# Mutating a minibinder against a DUF59 protein

The target is a DUF59 domain-containing protein from Candidatus Bathyarchaeota archaeon.

Target sequence: MRWNPSHPVCEETFKTCPLANSSMRRPLMDKDTVMEVLGKVYDPEYPLSVTELKIVEEEDIDISDEGLTVQFKPTTPYCPMGGIIGILIKYALEKKLGIPVKVKVKSGSHVQEEIFNEMLNQEDKYREILKKLEDSGILKSCVSF

Starting binder: QSFAEAFLRALRGSGAAALEFHRLYAEHAGPRPREAFRLLEDPLGPEIYRELRRRMRSRDPGERRKARGYDLLLRIYQ

In silico complex, binder last:
């Protein structure tokens, strides 16, 4: 009997099925999927999505063995919403895609990039600000899903 | 122009006003953001509060979103 890699038993757990660990079991994450999600994330200052404003473009998305990383460029180097925008992107992608997402300011795009990256990289800081966004209603206003 | 004036003009919505507000934010809020965003204590505070409230009730979703975003700036830096 030849091995049959299409055997349906793989639906239960990764531990019991060789196919459960292959990329064929999960849809491949691609840049079009990321851009589609971000097309429904709105800037709090302009009446446009982060993709329409070119805050995130396809070249700003990195999908690798390390995972999903997204860079973003605030609307100006001085935008006071820059940190908020980064948190909205991270929240929306993690909510929709169900995987951890690293979000960072594109180098040289904002005078406060180090502060914003610290907020985005430190889980306690990220959760604290996310709570404020949730309580203010801005999460629901900017991320309608 | 004062930071409170720049905030209010940017809230009311020209692109030039938004750019100027962003620039003044970088100058004033970078070292002391809590002091910069004590705008309700500014002489323009009552007008800022009224404008935020008015725009939060706007029929335009973009105006409501912007008003919530600007109001959030006042709360984040409290």
């Amino acid at each position: 009997m030849r091995w049959n890699p299409s055997h349906p038993v793989c639906e239960e757990t990764f531990k019991t099925c060789p196919l459960a660990n292959s990329s064929m079991r999960r849809p491949l994450m691609d840049k079009d999927t990321v851009m589609e999600v971000l097309g429904k994330v709105y800037d709090p200052e302009y009446p446009l999505s982060v993709t329409e404003l070119k805050i995130v473009e396809e070249e700003d998305i990195d999908i690798s063995d390390e995972g999903l990383t997204v860079q973003f460029k605030p609307t100006t180097p001085y935008c006071p919403m820059g940190g908020i925008i980064g948190i909205l992107i991270k929240y929306a992608l993690e909510k929709k895609l169900g995987i951890p997402v690293k979000v960072k300011v594109k180098s040289g795009s904002h005078v406060q990039e180090e502060i914003f990256n610290e907020m985005l990289n430190q889980e306690d800081k990220y959760r604290e600000i996310l709570k404020k966004l949730e309580d203010s209603g801005i999460l629901k206003s900017c991320v309608s899903f | 122009q004062s930071f409170a004036e720049a905030f209010l003009r940017a809230l009311r919505g020209s692109g030039a006003a938004a750019l100027e507000f962003h620039r003044l934010y970088a100058e004033h809020a970078g070292p002391r953001p809590r002091e910069a965003f004590r705008l309700l204590e500014d002489p323009l505070g009552p007008e800022i509060y009224r404008e935020l409230r008015r725009r939060m009730r706007s029929r335009d979703p973009g105006e409501r979103r912007k008003a919530r975003g600007y109001d959030l700036l006042l709360r984040i830096y409290q």

All structures and changes in binding described here are computed predictions, not measurements.

## 1. Y25H

Y25, in binder helix 2, touches target C79 and P80 and hydrogen-bonds to Q112. The histidine mutant is predicted to bind more weakly, so the starting design remains the incumbent, the best design so far. H25 keeps only the P80 contact, probably because its shorter side chain cannot reach Q112.

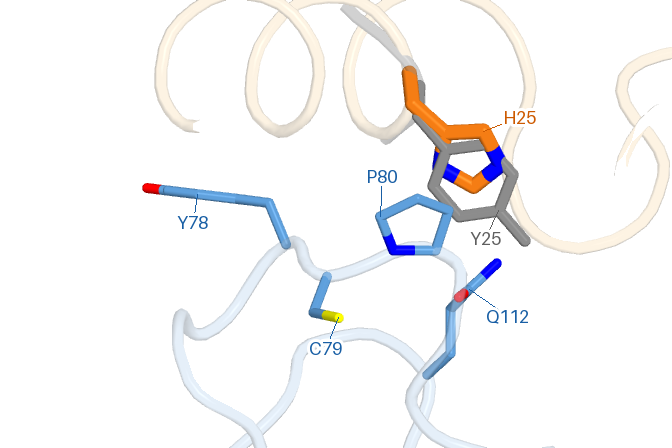
Y25H beside target Y78, C79, P80 and Q112, with the old side chain gray, the new one orange and target residues blue. These views use one predicted model apiece and draw its polar contacts as dashes; the discussion ignores those that don't recur across predictions.

## 2. G62D

G62, in binder helix 5, grazes target P47. Predicted binding is improved, and this mutant becomes the incumbent. D62 rests against P47, while binder R65 trades contact with target P44 for S141 and binder R68 reaches target G137. Replacing flexible glycine may steady the helix as well as add contact surface.

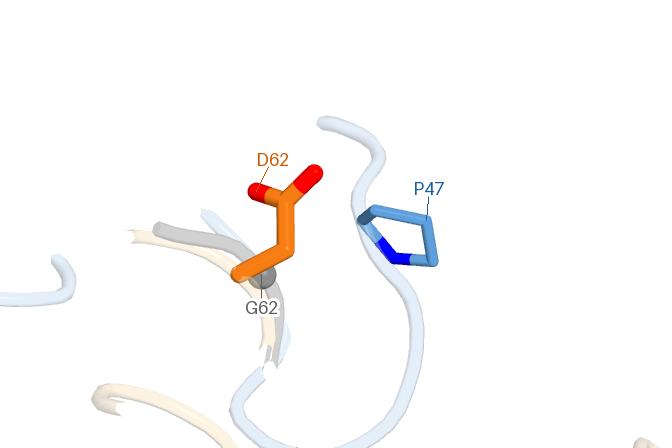
G62D beside target P47.

## 3. Y77G

The binder's loop residue Y77 only brushes target P80. Predicted binding is essentially unchanged with glycine, and the incumbent stays. G77 makes no lasting contact, binder Y25 loses its hydrogen bond to target Q112, and binder L72 leaves target L133. These contacts appear dispensable here.

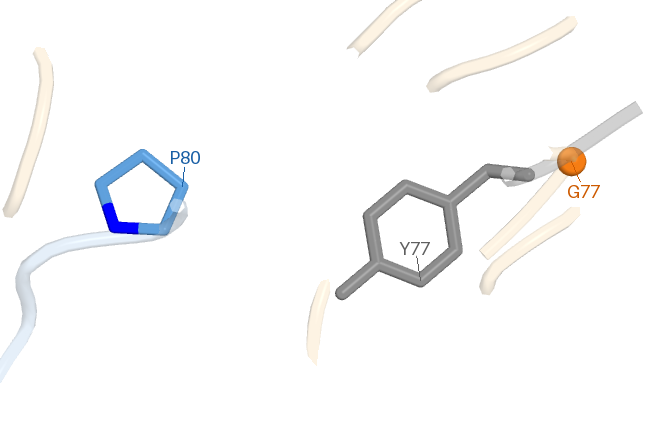
Y77G beside target P80.

## 4. Y25F+K66I

Binder Y25 meets target P80 and hydrogen-bonds to Q112, while K66 in helix 5 lightly touches target P44 and E45. The modelled interaction gets much weaker, and neither mutation is kept. F25 retains P80 but lacks the hydroxyl for bonding to Q112, and I66 lies against E45. Removing a positive charge beside that glutamate may be costly, but the two effects cannot be separated.

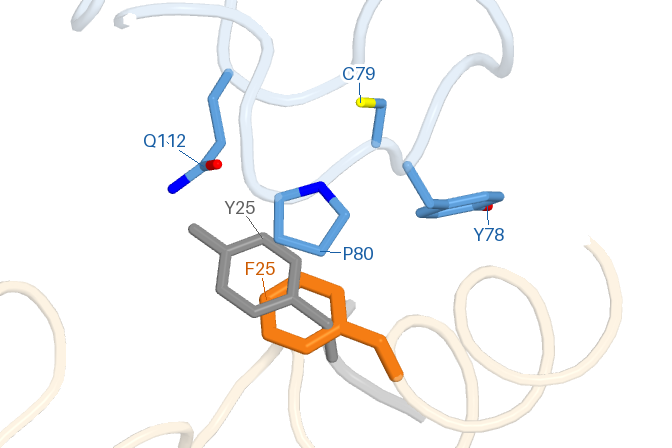
Y25F beside target Y78, C79, P80 and Q112.

## 5. P43S+E63V

Neither P43 in binder helix 3 nor E63 in helix 5 has a stable target contact. By the model, this mutant is more likely to bind, and both mutations are carried forward. The new residues also stay off the target, although binder G15 gains a backbone hydrogen bond to target Y46. The effect may be indirect, and neither mutation can be credited alone.

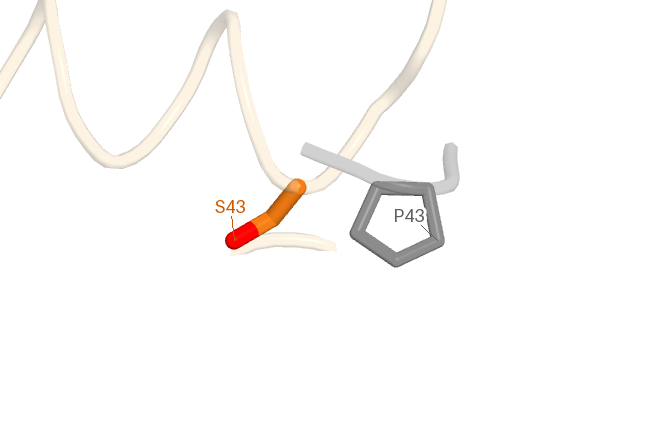
P43S, with the old binder laid onto the new pose and no target residue near enough to draw.

## 6. K66W

In the incumbent, binder K66 lies against target E45. Tryptophan is predicted to be very harmful and is rejected. W66 touches and hydrogen-bonds to E45, but binder G15 loses its bond to target Y46, and binder F21 and H22 lose packing against target P80 and E45, respectively. Bulk may displace helix 2, and the lost charge, shared with K66I, may also matter.

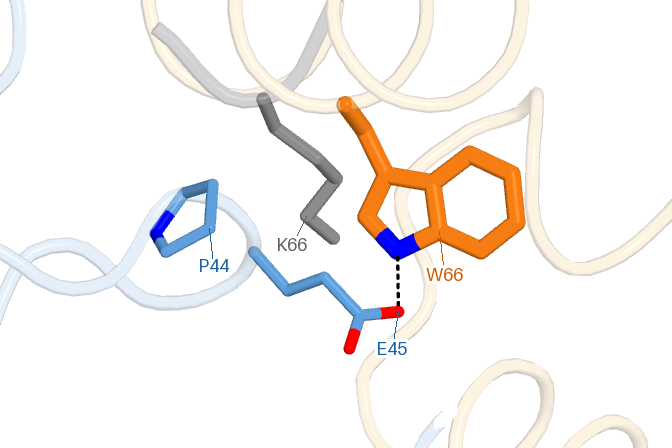
K66W beside target P44 and E45.

## 7. G69M

G69, in binder helix 5, sits just within reach of target P44, M81 and I138. Predicted binding is sharply reduced, so glycine stays. M69 contacts those residues and I84, but binder R65, R68 and L72 lose interactions with target Y42, S141 and I84, respectively. The added side chain probably wedges apart closely fitting surfaces.

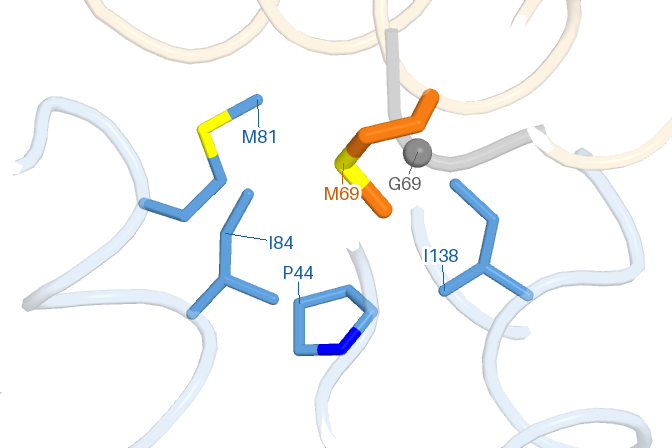
G69M among target P44, M81, I84 and I138.

## 8. P31I

P31 occupies a binder loop and has no regular partner on the target. By the model, the mutant is far less likely to bind, and it is discarded. It cannot be placed reliably on the target, so contacts offer no explanation. Proline's rigid ring may help shape the turn between helices 2 and 3.

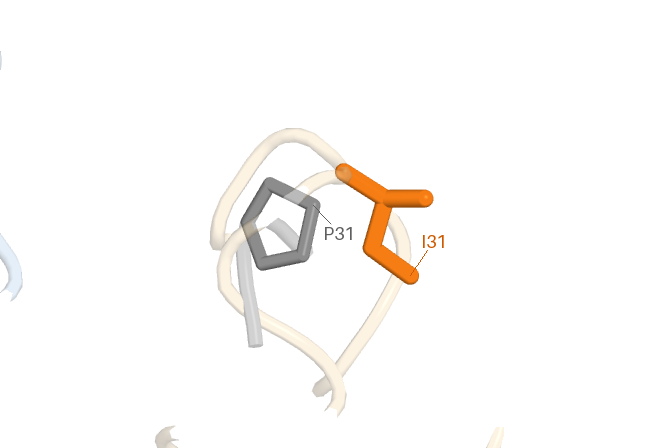
P31I, with no target residue near enough to draw.

## 9. R65V

R65, in binder helix 5, spans target Y42, P44, S141 and C142 and hydrogen-bonds to the S141 backbone. The valine mutant is predicted to bind much more weakly, leaving the incumbent in place. V65 touches only P44 and S141, and binder R68 loses its bond to the target S136 backbone. Arginine's reach and polar tip are probably both missed.

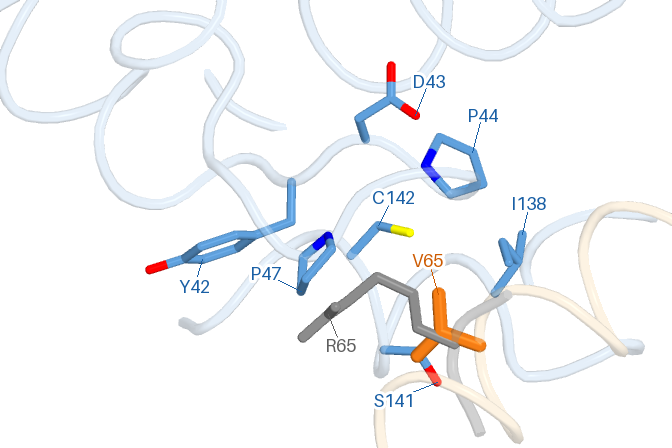
R65V among target Y42, D43, P44, P47, I138, S141 and C142.

## 10. L72A

L72, also in binder helix 5, leans on target I84 and L133. The modelled interaction gets stronger, and L72A joins the incumbent. A72 only skims target I84, L133, S136 and I138, but binder P33, R68 and L73 gain contacts with target I115, I138 and I84, respectively. A smaller side chain may let its neighbours settle closer.

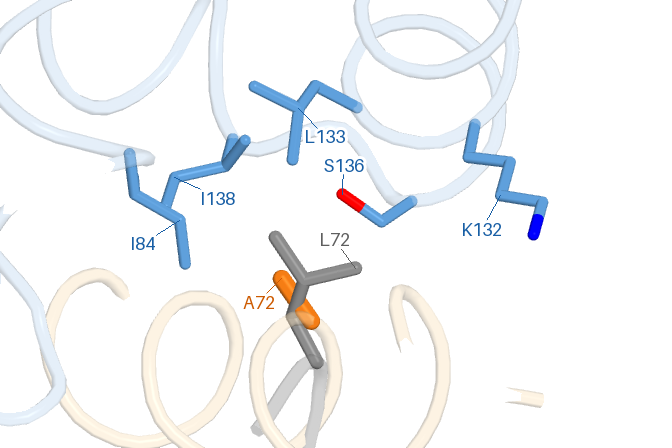
L72A among target I84, K132, L133, S136 and I138.

## 11. H22Q

H22, in binder helix 2, hydrogen-bonds to target E45 and T76 and nestles against Y78, C79 and P80. Glutamine is predicted to be harmful and is not adopted. Q22 keeps the T76 bond and touches C79 and P80, but loses E45 and Y78. A new salt bridge from binder K66 to target E45 apparently cannot make up for the ring's fit.

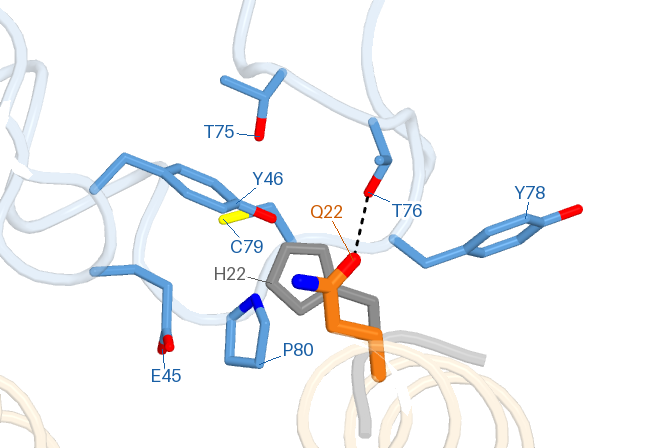
H22Q among target E45, Y46, T75, T76, Y78, C79 and P80.

## 12. R68T

From binder helix 5, R68 hydrogen-bonds to the target S136 backbone and touches G137 and I138. Predicted binding is reduced, so arginine is retained. T68 preserves the G137 and I138 contacts but seems too short to make the bond. Binder K66 and Y77 also lose touch with target E45 and M119, respectively.

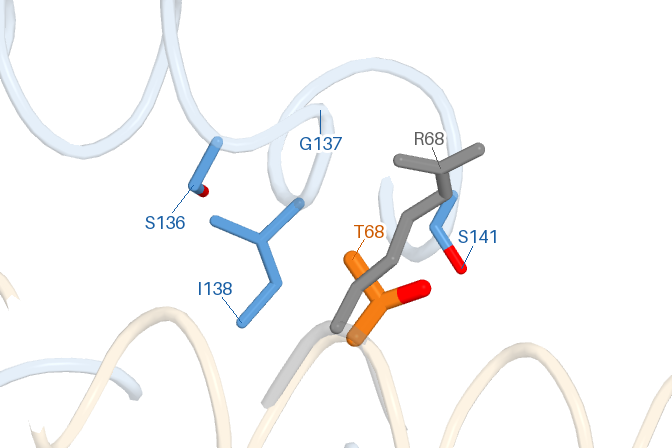
R68T beside target S136, G137, I138 and S141.

## 13. H22N

Binder H22 still links target E45 and T76 while lying against Y78, C79 and P80. With asparagine the modelled interaction gets weaker, and the incumbent stands. N22 touches only Y78 and P80 and makes neither hydrogen bond. Together with H22Q, this suggests that an amide cannot reproduce the geometry of histidine's two ring nitrogens.

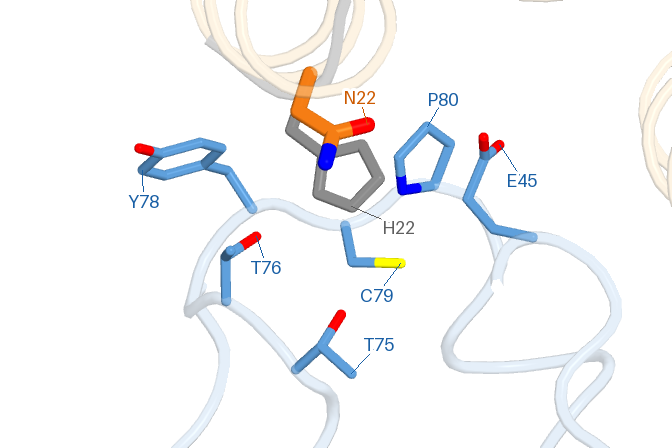
H22N among target E45, T75, T76, Y78, C79 and P80.

## 14. I76L

I76, late in binder helix 5, contacts target I84. Leucine is predicted to be harmless but brings no clear gain, so it is not kept. L76 meets target I129 instead and forms a backbone hydrogen bond to K132. The old and new contacts seem roughly equivalent.

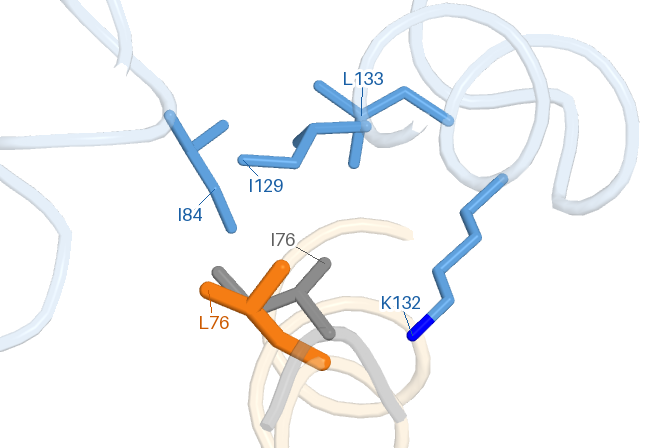
I76L among target I84, I129, K132 and L133.

## 15. L73Y

L73, in binder helix 5, covers the hydrophobic target residues P80, M81 and I84. This mutant is predicted to bind far more weakly and is dropped. Y73 keeps P80 and M81 but loses I84, while binder P33 and Y77 part from target I115 and M119, respectively. The larger, polar-tipped ring probably fits this patch poorly.

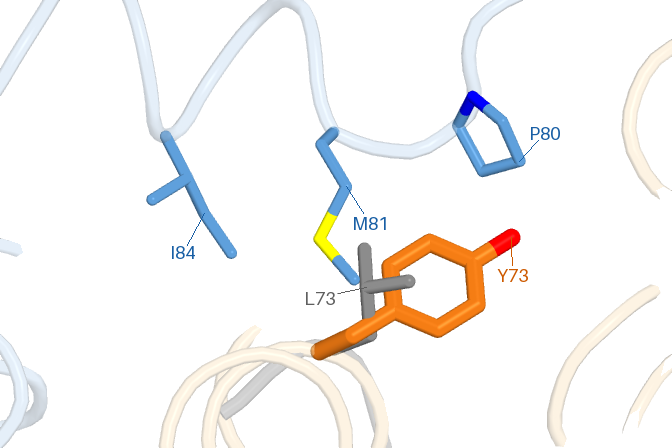
L73Y beside target P80, M81 and I84.

## 16. F21K

F21, in binder helix 2, rests on target P80. Lysine makes the design much less likely to bind, by the model, so phenylalanine stays. No dependable arrangement of the complex emerges, leaving the new contacts unknown. A charged chain may spoil the nonpolar contact with proline or disturb the binder's own fold.

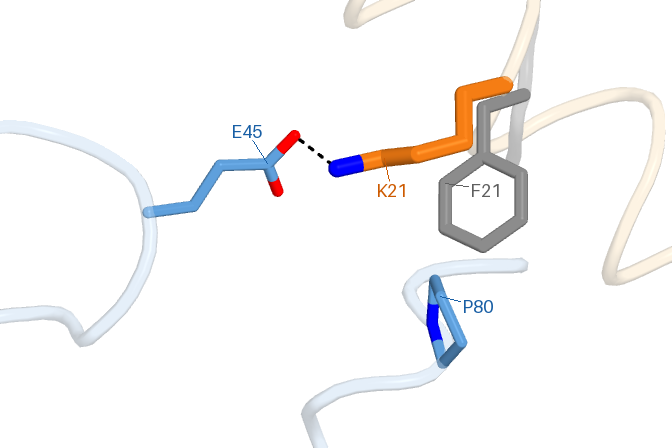
F21K beside target E45 and P80.

## 17. R65Y

Binder R65 connects the target loop at Y42 and P44 with the helix at S141 and C142. Tyrosine is predicted to be harmful, and the incumbent is retained. Y65 lies along target D43 to P47 and hydrogen-bonds to the D43 backbone, but abandons Y42, S141 and C142. As with valine, binder R68 loses its bond to target S136. Bridging loop and helix seems to matter more than covering the loop alone.

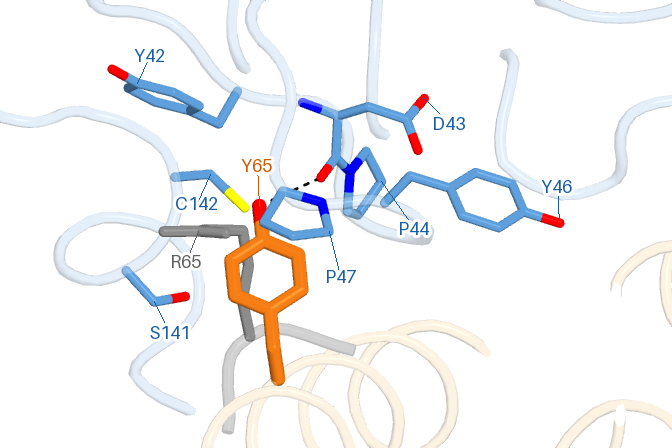
R65Y among target Y42, D43, P44, Y46, P47, S141 and C142.

## What this target wants from a binder

The best design carries P43S+G62D+E63V+L72A and is predicted to bind far more tightly than the starting binder, with a confidently modelled interface.

Final binder: QSFAEAFLRALRGSGAAALEFHRLYAEHAGPRPREAFRLLEDSLGPEIYRELRRRMRSRDPDVRRKARGYDALLRIYQ

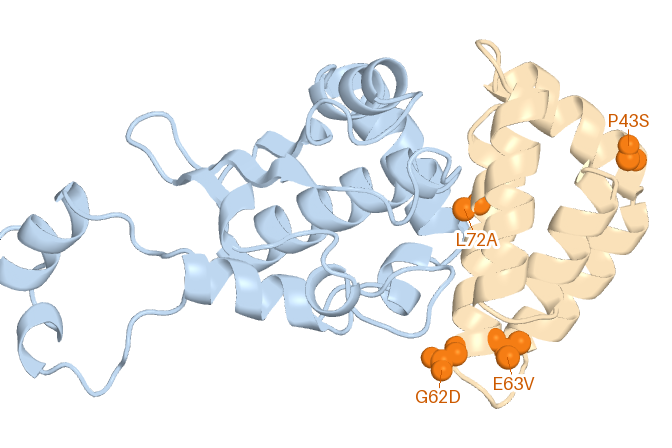
The final complex, with the target pale blue, the binder pale orange and side chains that differ from the start as orange spheres.

Binder helices 2 and 5 carry most of the interface. On helix 2, the predictions favor aromatic F21 and Y25 against target P80, and H22 bonding to both target E45 and T76. On helix 5, they favor long arginines at 65 and 68 that reach the target backbone at S141 and S136. They also favor binder D62 by target P47, K66 beside target E45, and aliphatic L73 on target P80, M81 and I84. Binder Y70 hydrogen-bonds to target E45, but its importance is untested.

Small residues are preferred at binder positions 69 and 72, while 76 accepts isoleucine or leucine. Away from the target, the predictions favor keeping P31 and the pair S43 and V63. They disfavor extra bulk at 66, 69 and 73, lysine at 21, amides at 22, histidine at 25, and short replacements for the arginines. Added contacts at one position can come with weaker predicted binding when neighbouring residues lose theirs.